Substitutions in a minibinder against a bacterial glutaredoxin family protein

The target is a bacterial glutaredoxin family protein: MSNQNRLIVYYREGCHLCEQMVASLHQEQVKHQASVQFEIEIIDIDDDPELVQKYDVDVPVVMYQNEVIFYHFFDAEEFKNTLRYFQHKTPLKKMK

The starting binder is: SDRRLRRKLLRTIEKIIDFLRRAAAGRASLRDLQEVADDIPDFYREFVRLPRPSDDARRRLRDFVMAVISLLHEFFEAKRRAQ

Predicted structure:
């Protein structure tokens, strides 16, 4: 299986911060579409009690390769680092 | 205990005030916002550990906590854009 450039967003309906995060990530997706493509998978935490327990007041949480890259607010600086991983296909742990 | 939670509340209020002053002066970063936003959910987490909180009270406090975080973010973004 190939490594996909995929972000997971833990999300809740009616969450203003969550809507802003998804909008920011979609804007980045369009902005960079000529150079790099990535997918955004949205998971509604209210479908799973364990996710509610974990993220109830932390949403939205953005994950790449099972690591939280940022949460609550879109972080443009950290996203630039993530784009480098997409372009170079380098796992997060190997960049040390 | 009541005293530990009260001290934590006062400290968090001081951090919020300090953040608001820095943001109004154009000197706040996203990291400064995240540090304050990390402390606010702790009140929800402490509240849900109390005996017999109603489901309605839990939901209201959750919504309040998330609204406060969202408003701080809106203020931060408004000041950042004005630079």
């Amino acid at each position: 299986m190939s490594n996909q450039n995929r972000l997971i967003v833990y999300y809740r309906e009616g969450c203003h911060l969550c809507e802003q995060m998804v909008a920011s990530l979609h804007q980045e997706q369009v902005k960079h579409q000529a150079s790099v493509q990535f997918e955004i998978e949205i998971i509604d935490i209210d479908d799973d009690p364990e996710l509610v327990q974990k993220y109830d007041v932390d949403v939205p949480v953005v994950m790449y390769q099972n690591e939280v890259i940022f949460y609550h607010f879109f972080d443009a600086e950290e996203f630039k680092n993530t784009l480098r991983y997409f372009q170079h296909k380098t796992p997060l742990k190997k960049m040390k | 205990s009541d005293r530990r939670l009260r001290r934590k509340l006062l400290r968090t209020i001081e951090k919020i005030i300090d953040f608001l002053r820095r943001a109004a002066a154009g000197r706040a970063s996203l990291r400064d916002l995240q540090e304050v936003a990390d402390d606010i959910p702790d009140f929800y987490r402490e509240f849900v550990r109390l005996p017999r909180p109603s489901d309605d009270a839990r939901r209201r406090l959750r919504d309040f906590v998330m609204a406060v975080i969202s408003l701080l973010h809106e203020f931060f973004e408004a000041k950042r854009r004005a630079q």

All structures and binding outcomes here are computer predictions, not measurements.

Problem: Tyr44, in binder helix 2, hydrogen-bonds to target Asp56 and rests against Asp56 and Val57. Is Tyr44His worth adopting?

Solution: No, predicted binding falls far below that of the parent sequence, meaning the best design so far. The mutant has no reliable pose, perhaps because histidine is too short to replace tyrosine's contacts.

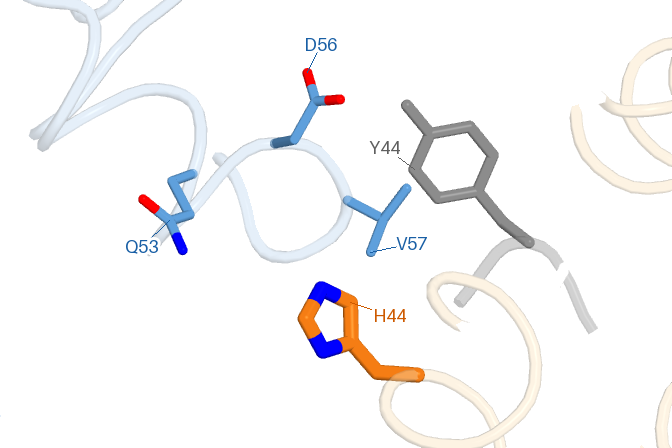
Tyr44His overlaid on the parent pose, with the old side chain gray, the new one orange, and target Gln53, Asp56 and Val57 blue. Each close-up shows one of several predicted models, with close polar atoms joined by dashes; only those that persist from model to model count as bonds in the text.

Problem: Glu74, in binder helix 3, only grazes target His16. What is the verdict on Glu74Asp?

Solution: Favourable; predicted binding rises, and the substitution is kept. Asp74 hydrogen-bonds to target Gln20, suggesting that the shorter side chain positions the same charge better.

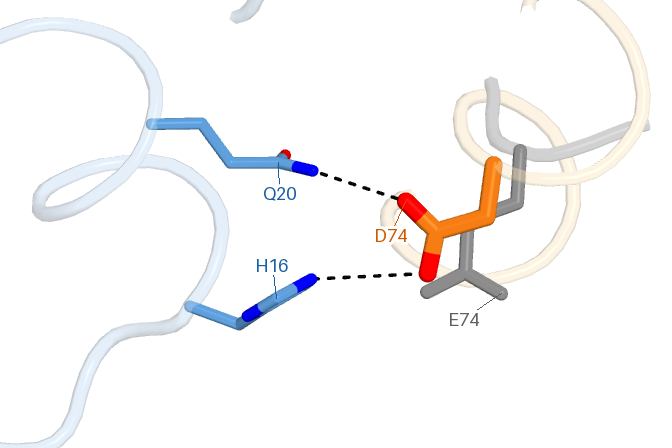
Glu74Asp with target His16 and Gln20.

Problem: Arg62, in binder helix 3, forms a salt bridge with target Asp56 and touches the target's like-charged Arg12. Arg62Lys: keep or toss?

Solution: Toss; modelled binding worsens greatly. Lysine retains the bridge and reaches target Val57, but binder Tyr44 and Gln34 lose their hydrogen bonds to the target. Arginine's shape seems to matter beyond its charge.

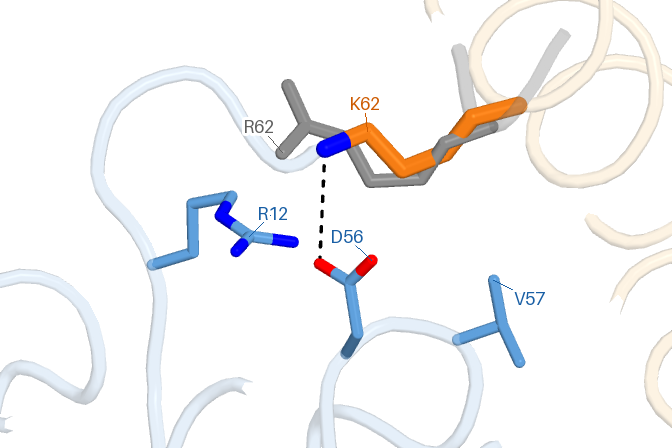
Arg62Lys with target Arg12, Asp56 and Val57.

Problem: Binder Asp74 hydrogen-bonds to target Gln20. Is predicted binding worse or better with Asp74Tyr?

Solution: Worse. The ring finds no lasting partner, and binder Gln34 loses its bond to target His72. The missing hydrogen bonds may explain the decline.

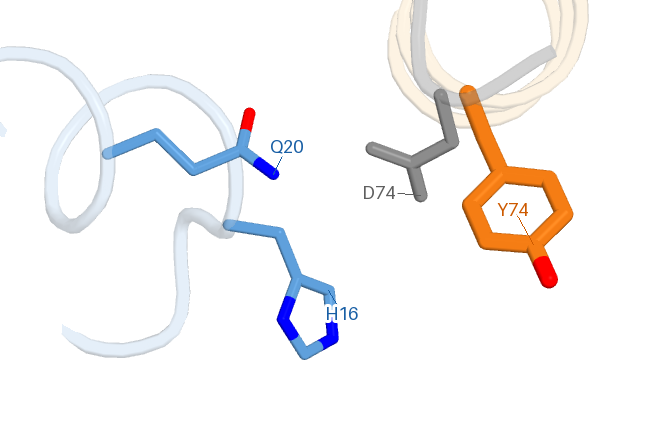
Asp74Tyr with target His16 and Gln20.

Problem: In binder helix 2, Leu33 lies against target Phe73 and Asp38 hydrogen-bonds to target Tyr71. Is the Leu33Met/Asp38Phe mutant expected to bind more weakly or more strongly than the parent sequence?

Solution: Far more weakly, with no dependable pose. Phenylalanine cannot supply aspartate's hydrogen bond, though either substitution could be responsible.

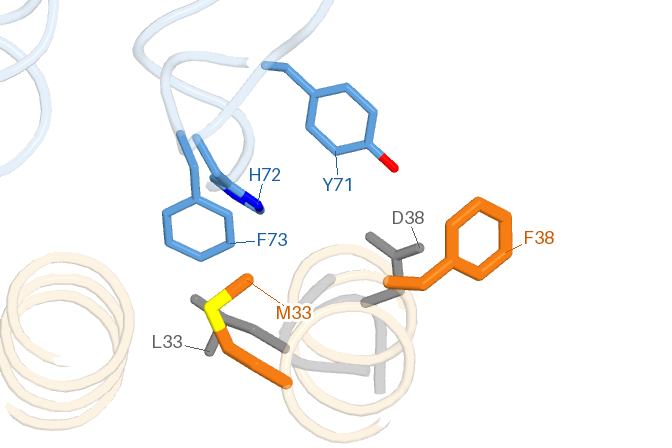
Leu33Met/Asp38Phe overlaid on the parent pose, with target Tyr71, His72 and Phe73.

Problem: Ala67, in binder helix 3, makes no consistent contact with the target. Is Ala67Gly worth adopting?

Solution: Yes, computed binding improves, and Gly67 joins the parent sequence. Glycine makes no consistent contact either, so the contacts leave this gain unexplained.

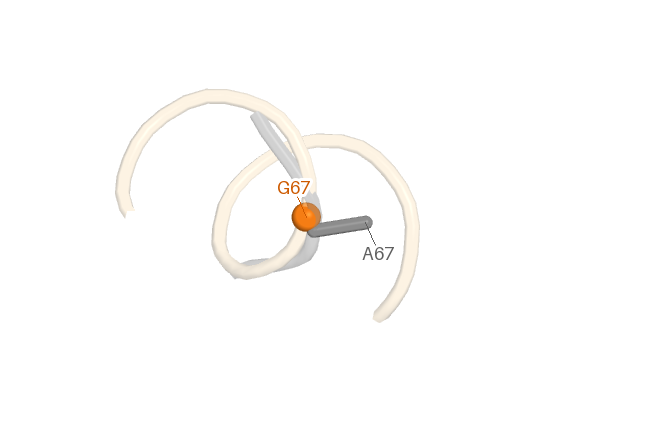
Ala67Gly, with no target residue near enough to draw.

Problem: Leu30, in binder helix 2, sits against target Phe73 and Asp75. What verdict does Leu30Phe earn?

Solution: Unfavourable; predicted binding goes down. The ring touches the same pair and helix 3 gains contacts, but binder Gln34 loses its hold on target Tyr71, His72 and Phe73. The extra bulk may disturb this neighbour.

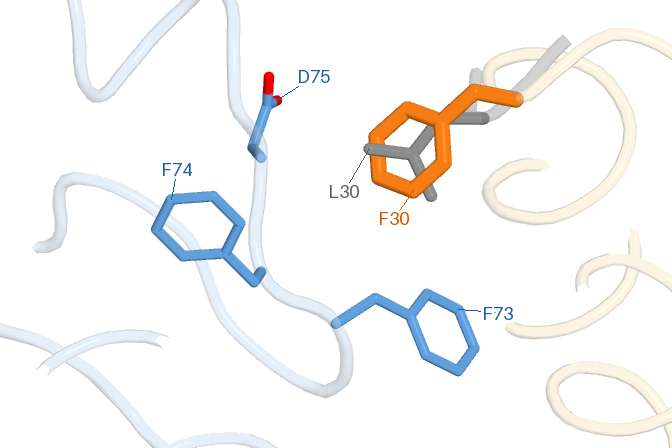
Leu30Phe with target Phe73, Phe74 and Asp75.

Problem: Binder Leu30 touches target Phe73 and Asp75, while Ile69 in binder helix 3 meets target Leu17 and Phe73. Leu30Ile/Ile69Phe: keep or toss?

Solution: Toss; predicted binding drops sharply, and no trustworthy pose emerges. Both substitutions remain hydrophobic, which suggests a problem of shape at one or both sites.

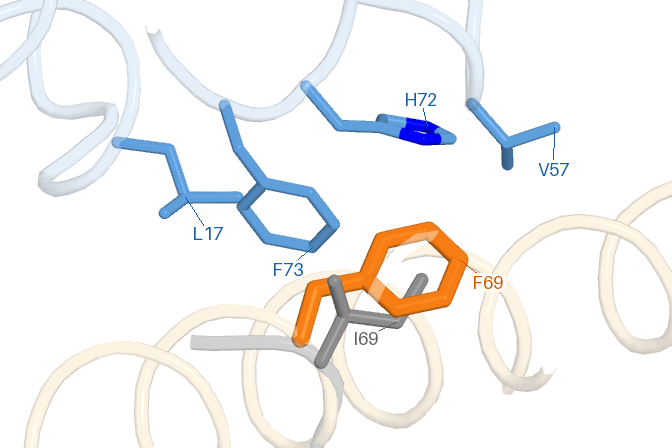
Ile69Phe with target Leu17, Val57, His72 and Phe73.

Problem: In the current parent sequence, Tyr44 touches target Val57 and hydrogen-bonds to target Asp56. Is modelled binding worse or better with Tyr44His?

Solution: Much worse, and again the binder cannot be placed reliably. The intervening gains apparently do not relieve the need for tyrosine's reach.

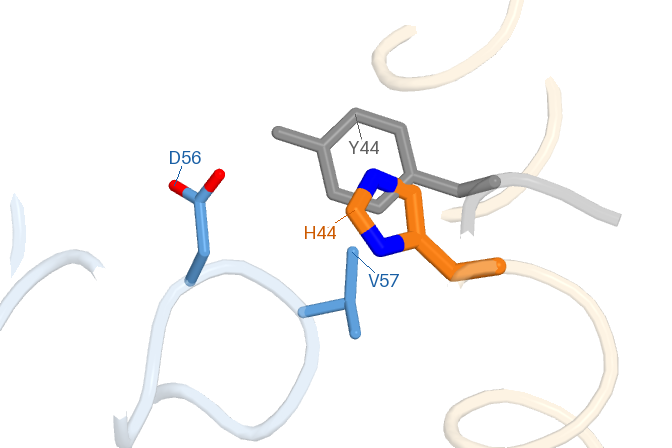
Tyr44His overlaid on the parent pose, with target Asp56 and Val57.

Problem: Binder Leu33 leans on target Phe73. Would Leu33Tyr be predicted to weaken or strengthen binding?

Solution: Weaken it greatly. The mutant lacks a credible pose, possibly because a large ring with a polar tip fits poorly where leucine sits.

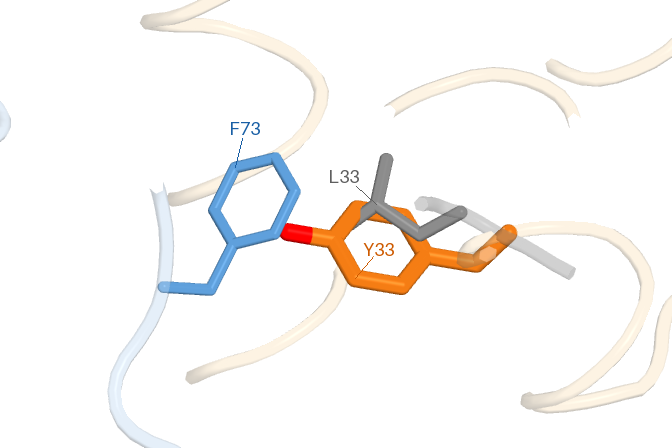
Leu33Tyr overlaid on the parent pose, with target Phe73.

Problem: Binder Asp38 hydrogen-bonds to target Tyr71, and binder Arg62 pairs with target Asp56 beside target Arg12. Is Asp38Met/Arg62Asp worth adopting?

Solution: No, computed binding declines steeply and the pose is uncertain. Methionine gives up the carboxylate, and Asp62 might attract Arg12 but repel Asp56. This mutant cannot separate those effects.

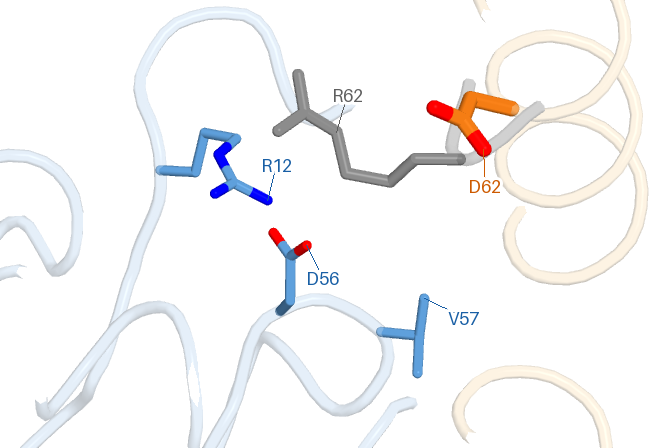
Arg62Asp overlaid on the parent pose, with target Arg12, Asp56 and Val57.

Problem: Arg45, in binder helix 2, forms a salt bridge with target Asp58. What is the verdict on Arg45Lys?

Solution: Neutral; predicted binding is about level, so Arg45 stays. Lysine loses the bridge and merely brushes target Val57, suggesting that this charge pair contributes little.

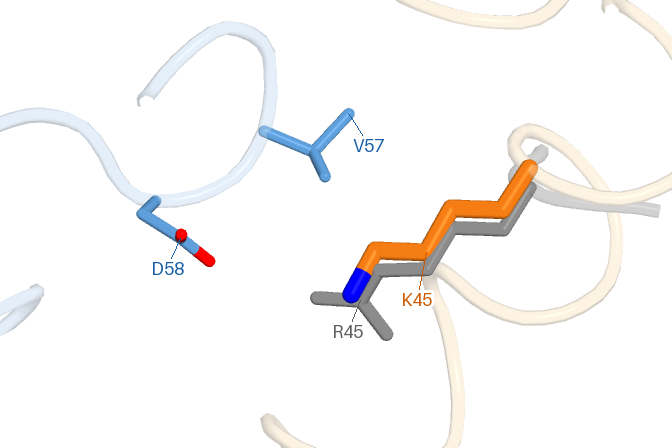
Arg45Lys with target Val57 and Asp58.

Problem: In binder helix 2, Leu30 contacts target Phe73 and Asp75, and Pro41 rests on target Val57. Leu30Phe/Pro41Gly: keep or toss?

Solution: Keep both; modelled binding improves. Phe30 retains leucine's partners, while Gly41 hardly reaches Val57. Binder Met66 and Ile69 gain contacts with target Val59 and His72 respectively, although the salt bridge to target Asp56 and hydrogen bonds to target Gln20 disappear. Since Leu30Phe alone hurts this same parent, Pro41Gly makes the difference here, perhaps by letting the helix settle differently without a rigid proline.

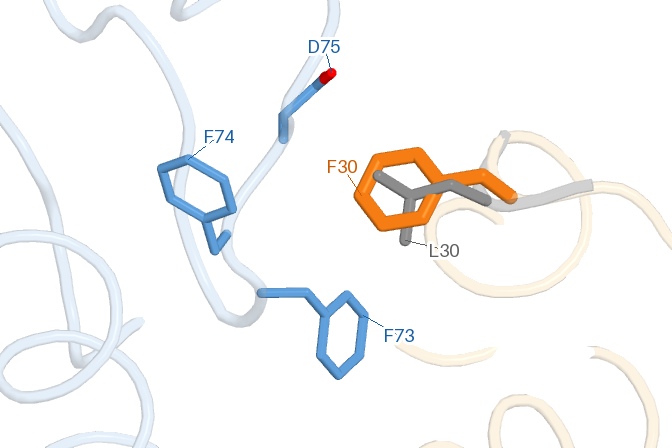
Leu30Phe with target Phe73, Phe74 and Asp75.

Problem: Binder Asp74 now only skims target His16 and Gln20. Is predicted binding worse or better with Asp74Arg?

Solution: Neither; it is roughly unchanged, and Asp74 stays. Arginine finds no stable partner, but with the Gln20 bond already gone there is probably little to lose.

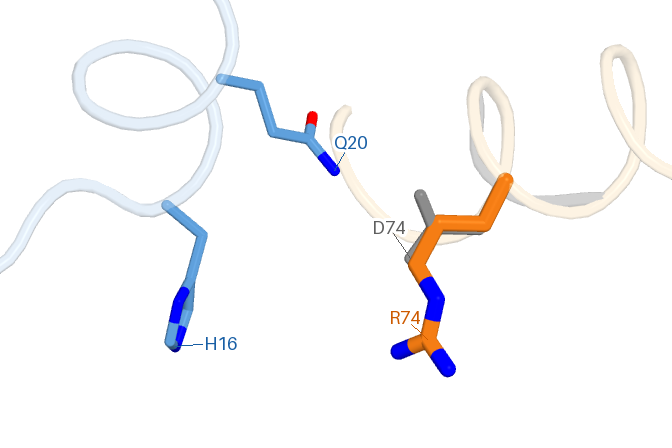
Asp74Arg with target His16 and Gln20.

Problem: Gln34, in binder helix 2, touches target Tyr71 and Phe73 and hydrogen-bonds to target His72; binder Gly41 grazes target Val57. Should Gln34Trp/Gly41Met be expected to bind more weakly or more strongly?

Solution: Far more weakly. Trp34 meets all of glutamine's partners without the hydrogen bond, and Met41 contacts Val57 and His72. However, binder Asp38 loses Tyr71, and binder Phe30 loses target Asp75. Either bulky newcomer may be displacing its neighbours.

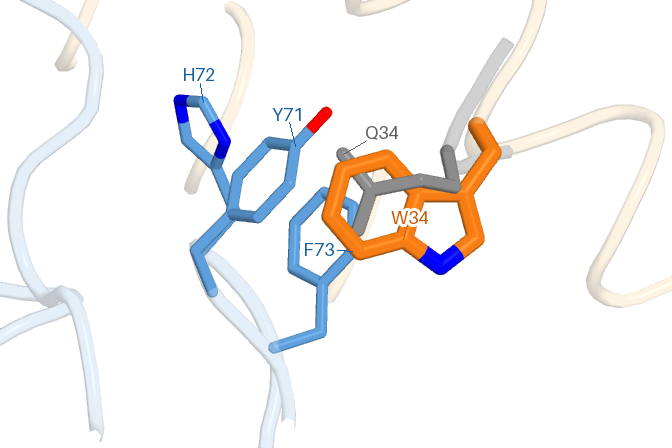
Gln34Trp with target Tyr71, His72 and Phe73.

Problem: Ala37, in binder helix 2, lies against target Phe73. Is Ala37Met worth adopting?

Solution: No, predicted binding falls a long way. Methionine reaches target His72 and Phe73, but binder Phe30 and Leu33 both lose Phe73, as though the longer side chain props the helix away.

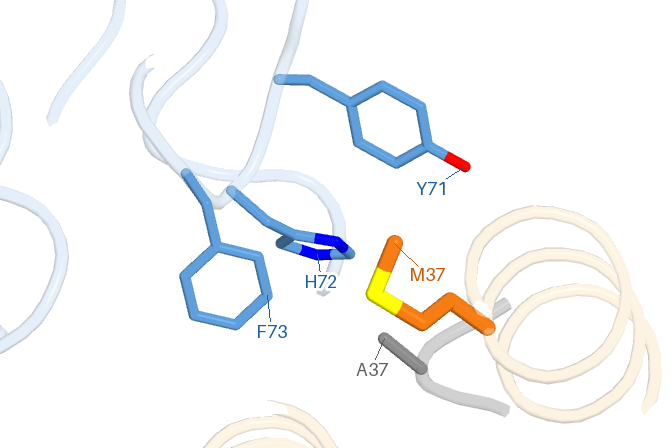
Ala37Met with target Tyr71, His72 and Phe73.

Problem: Binder Ala37 offers target Phe73 a methyl group. What verdict does Ala37Asn earn?

Solution: Strongly unfavourable for computed binding. Asparagine scarcely meets target His72 and Phe73, and binder Leu33 and Gln34 come off Phe73. With both polar and hydrophobic replacements faring badly, size is the likely constraint.

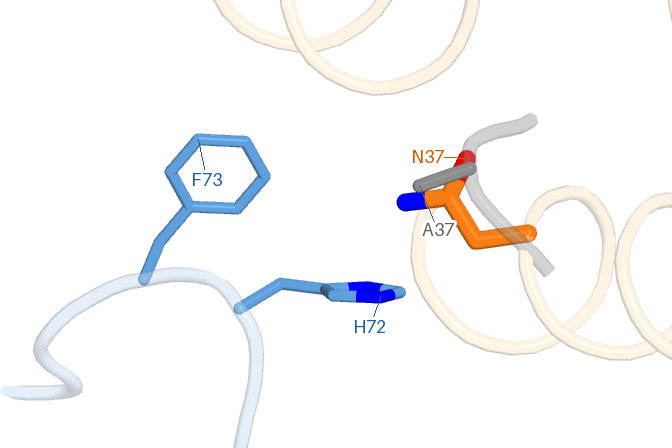
Ala37Asn with target His72 and Phe73.

Problem: Binder Asp38 hydrogen-bonds to target Tyr71, and binder Arg62 now rests against target Arg12. Asp38Asn/Arg62Lys: keep or toss?

Solution: Toss; predicted binding is much poorer. Asn38 preserves the hydrogen bond and Lys62 forms a salt bridge with target Asp56, yet binder Tyr44, Met66 and Ile69 each lose some packing. Arg62Lys is a suspect given its earlier result, but Asp38Asn may contribute.

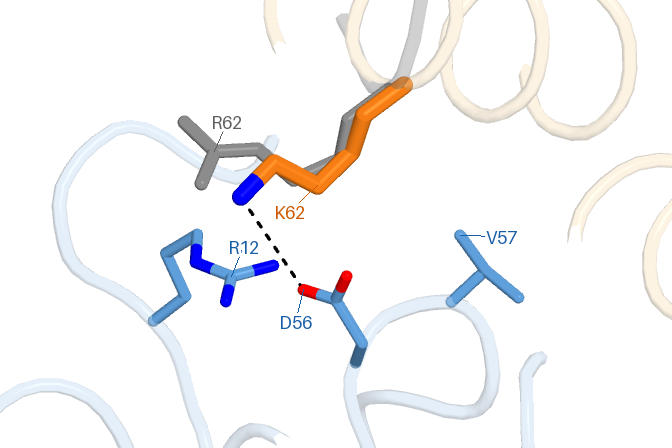
Arg62Lys with target Arg12, Asp56 and Val57.

Problem: Binder Gln34 contacts target Tyr71, His72 and Phe73, while Leu50, in a binder loop, has no regular target partner. Is modelled binding worse or better with Gln34Lys/Leu50Thr?

Solution: Better, and both substitutions are kept. Lys34 retains Phe73 and trades its other contacts for a salt bridge with target Asp75, while binder Asp74 regains its bond to target Gln20. Thr50 has no regular partner either. The new charge pair is a plausible cause, but neither substitution is tested alone.

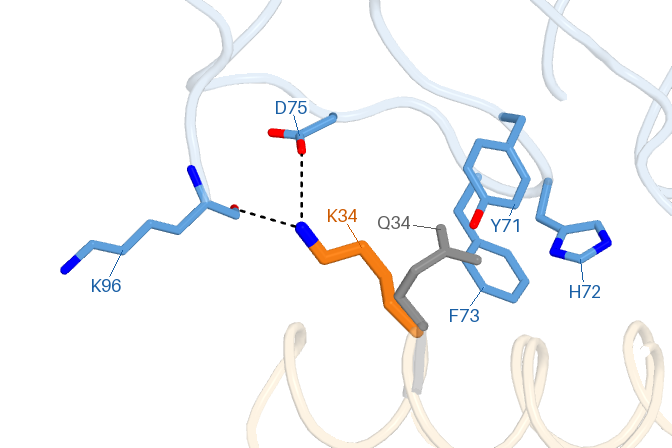
Gln34Lys with target Tyr71, His72, Phe73, Asp75 and Lys96.

The best design overall carries Leu30Phe/Gln34Lys/Pro41Gly/Leu50Thr/Ala67Gly/Glu74Asp. Its interface is modelled with confidence, and it is predicted to bind far better than the starting binder.

Its sequence is: SDRRLRRKLLRTIEKIIDFLRRAAAGRASFRDLKEVADDIGDFYREFVRTPRPSDDARRRLRDFVMGVISLLHDFFEAKRRAQ

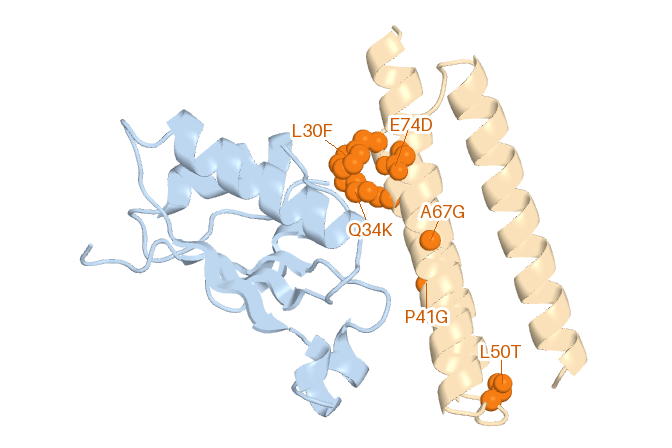
The final complex, with the target pale blue, the binder pale orange, and side chains that differ from the start as orange spheres.

The predictions favour a binder that surrounds target Phe73 with closely fitted side chains: leucine at 33, a small alanine at 37, and Ile69 and His73, which also cover target Leu17. Phenylalanine at binder position 30 is favoured only alongside glycine at 41. Binder Val65 and Met66 extend the hydrophobic surface over target Val57, though neither is varied.

Around that core, the predictions favour tyrosine at 44 and arginine at 62 facing target Asp56, and aspartate at 74 within reach of target Gln20. Aspartate at 38 for target Tyr71 and lysine at 34 for target Asp75 also appear suitable, on evidence from paired substitutions only. They argue against enlarging binder Ala37, putting tyrosine at 33 or 74, and treating histidine at 44 or lysine at 62 as a harmless replacement.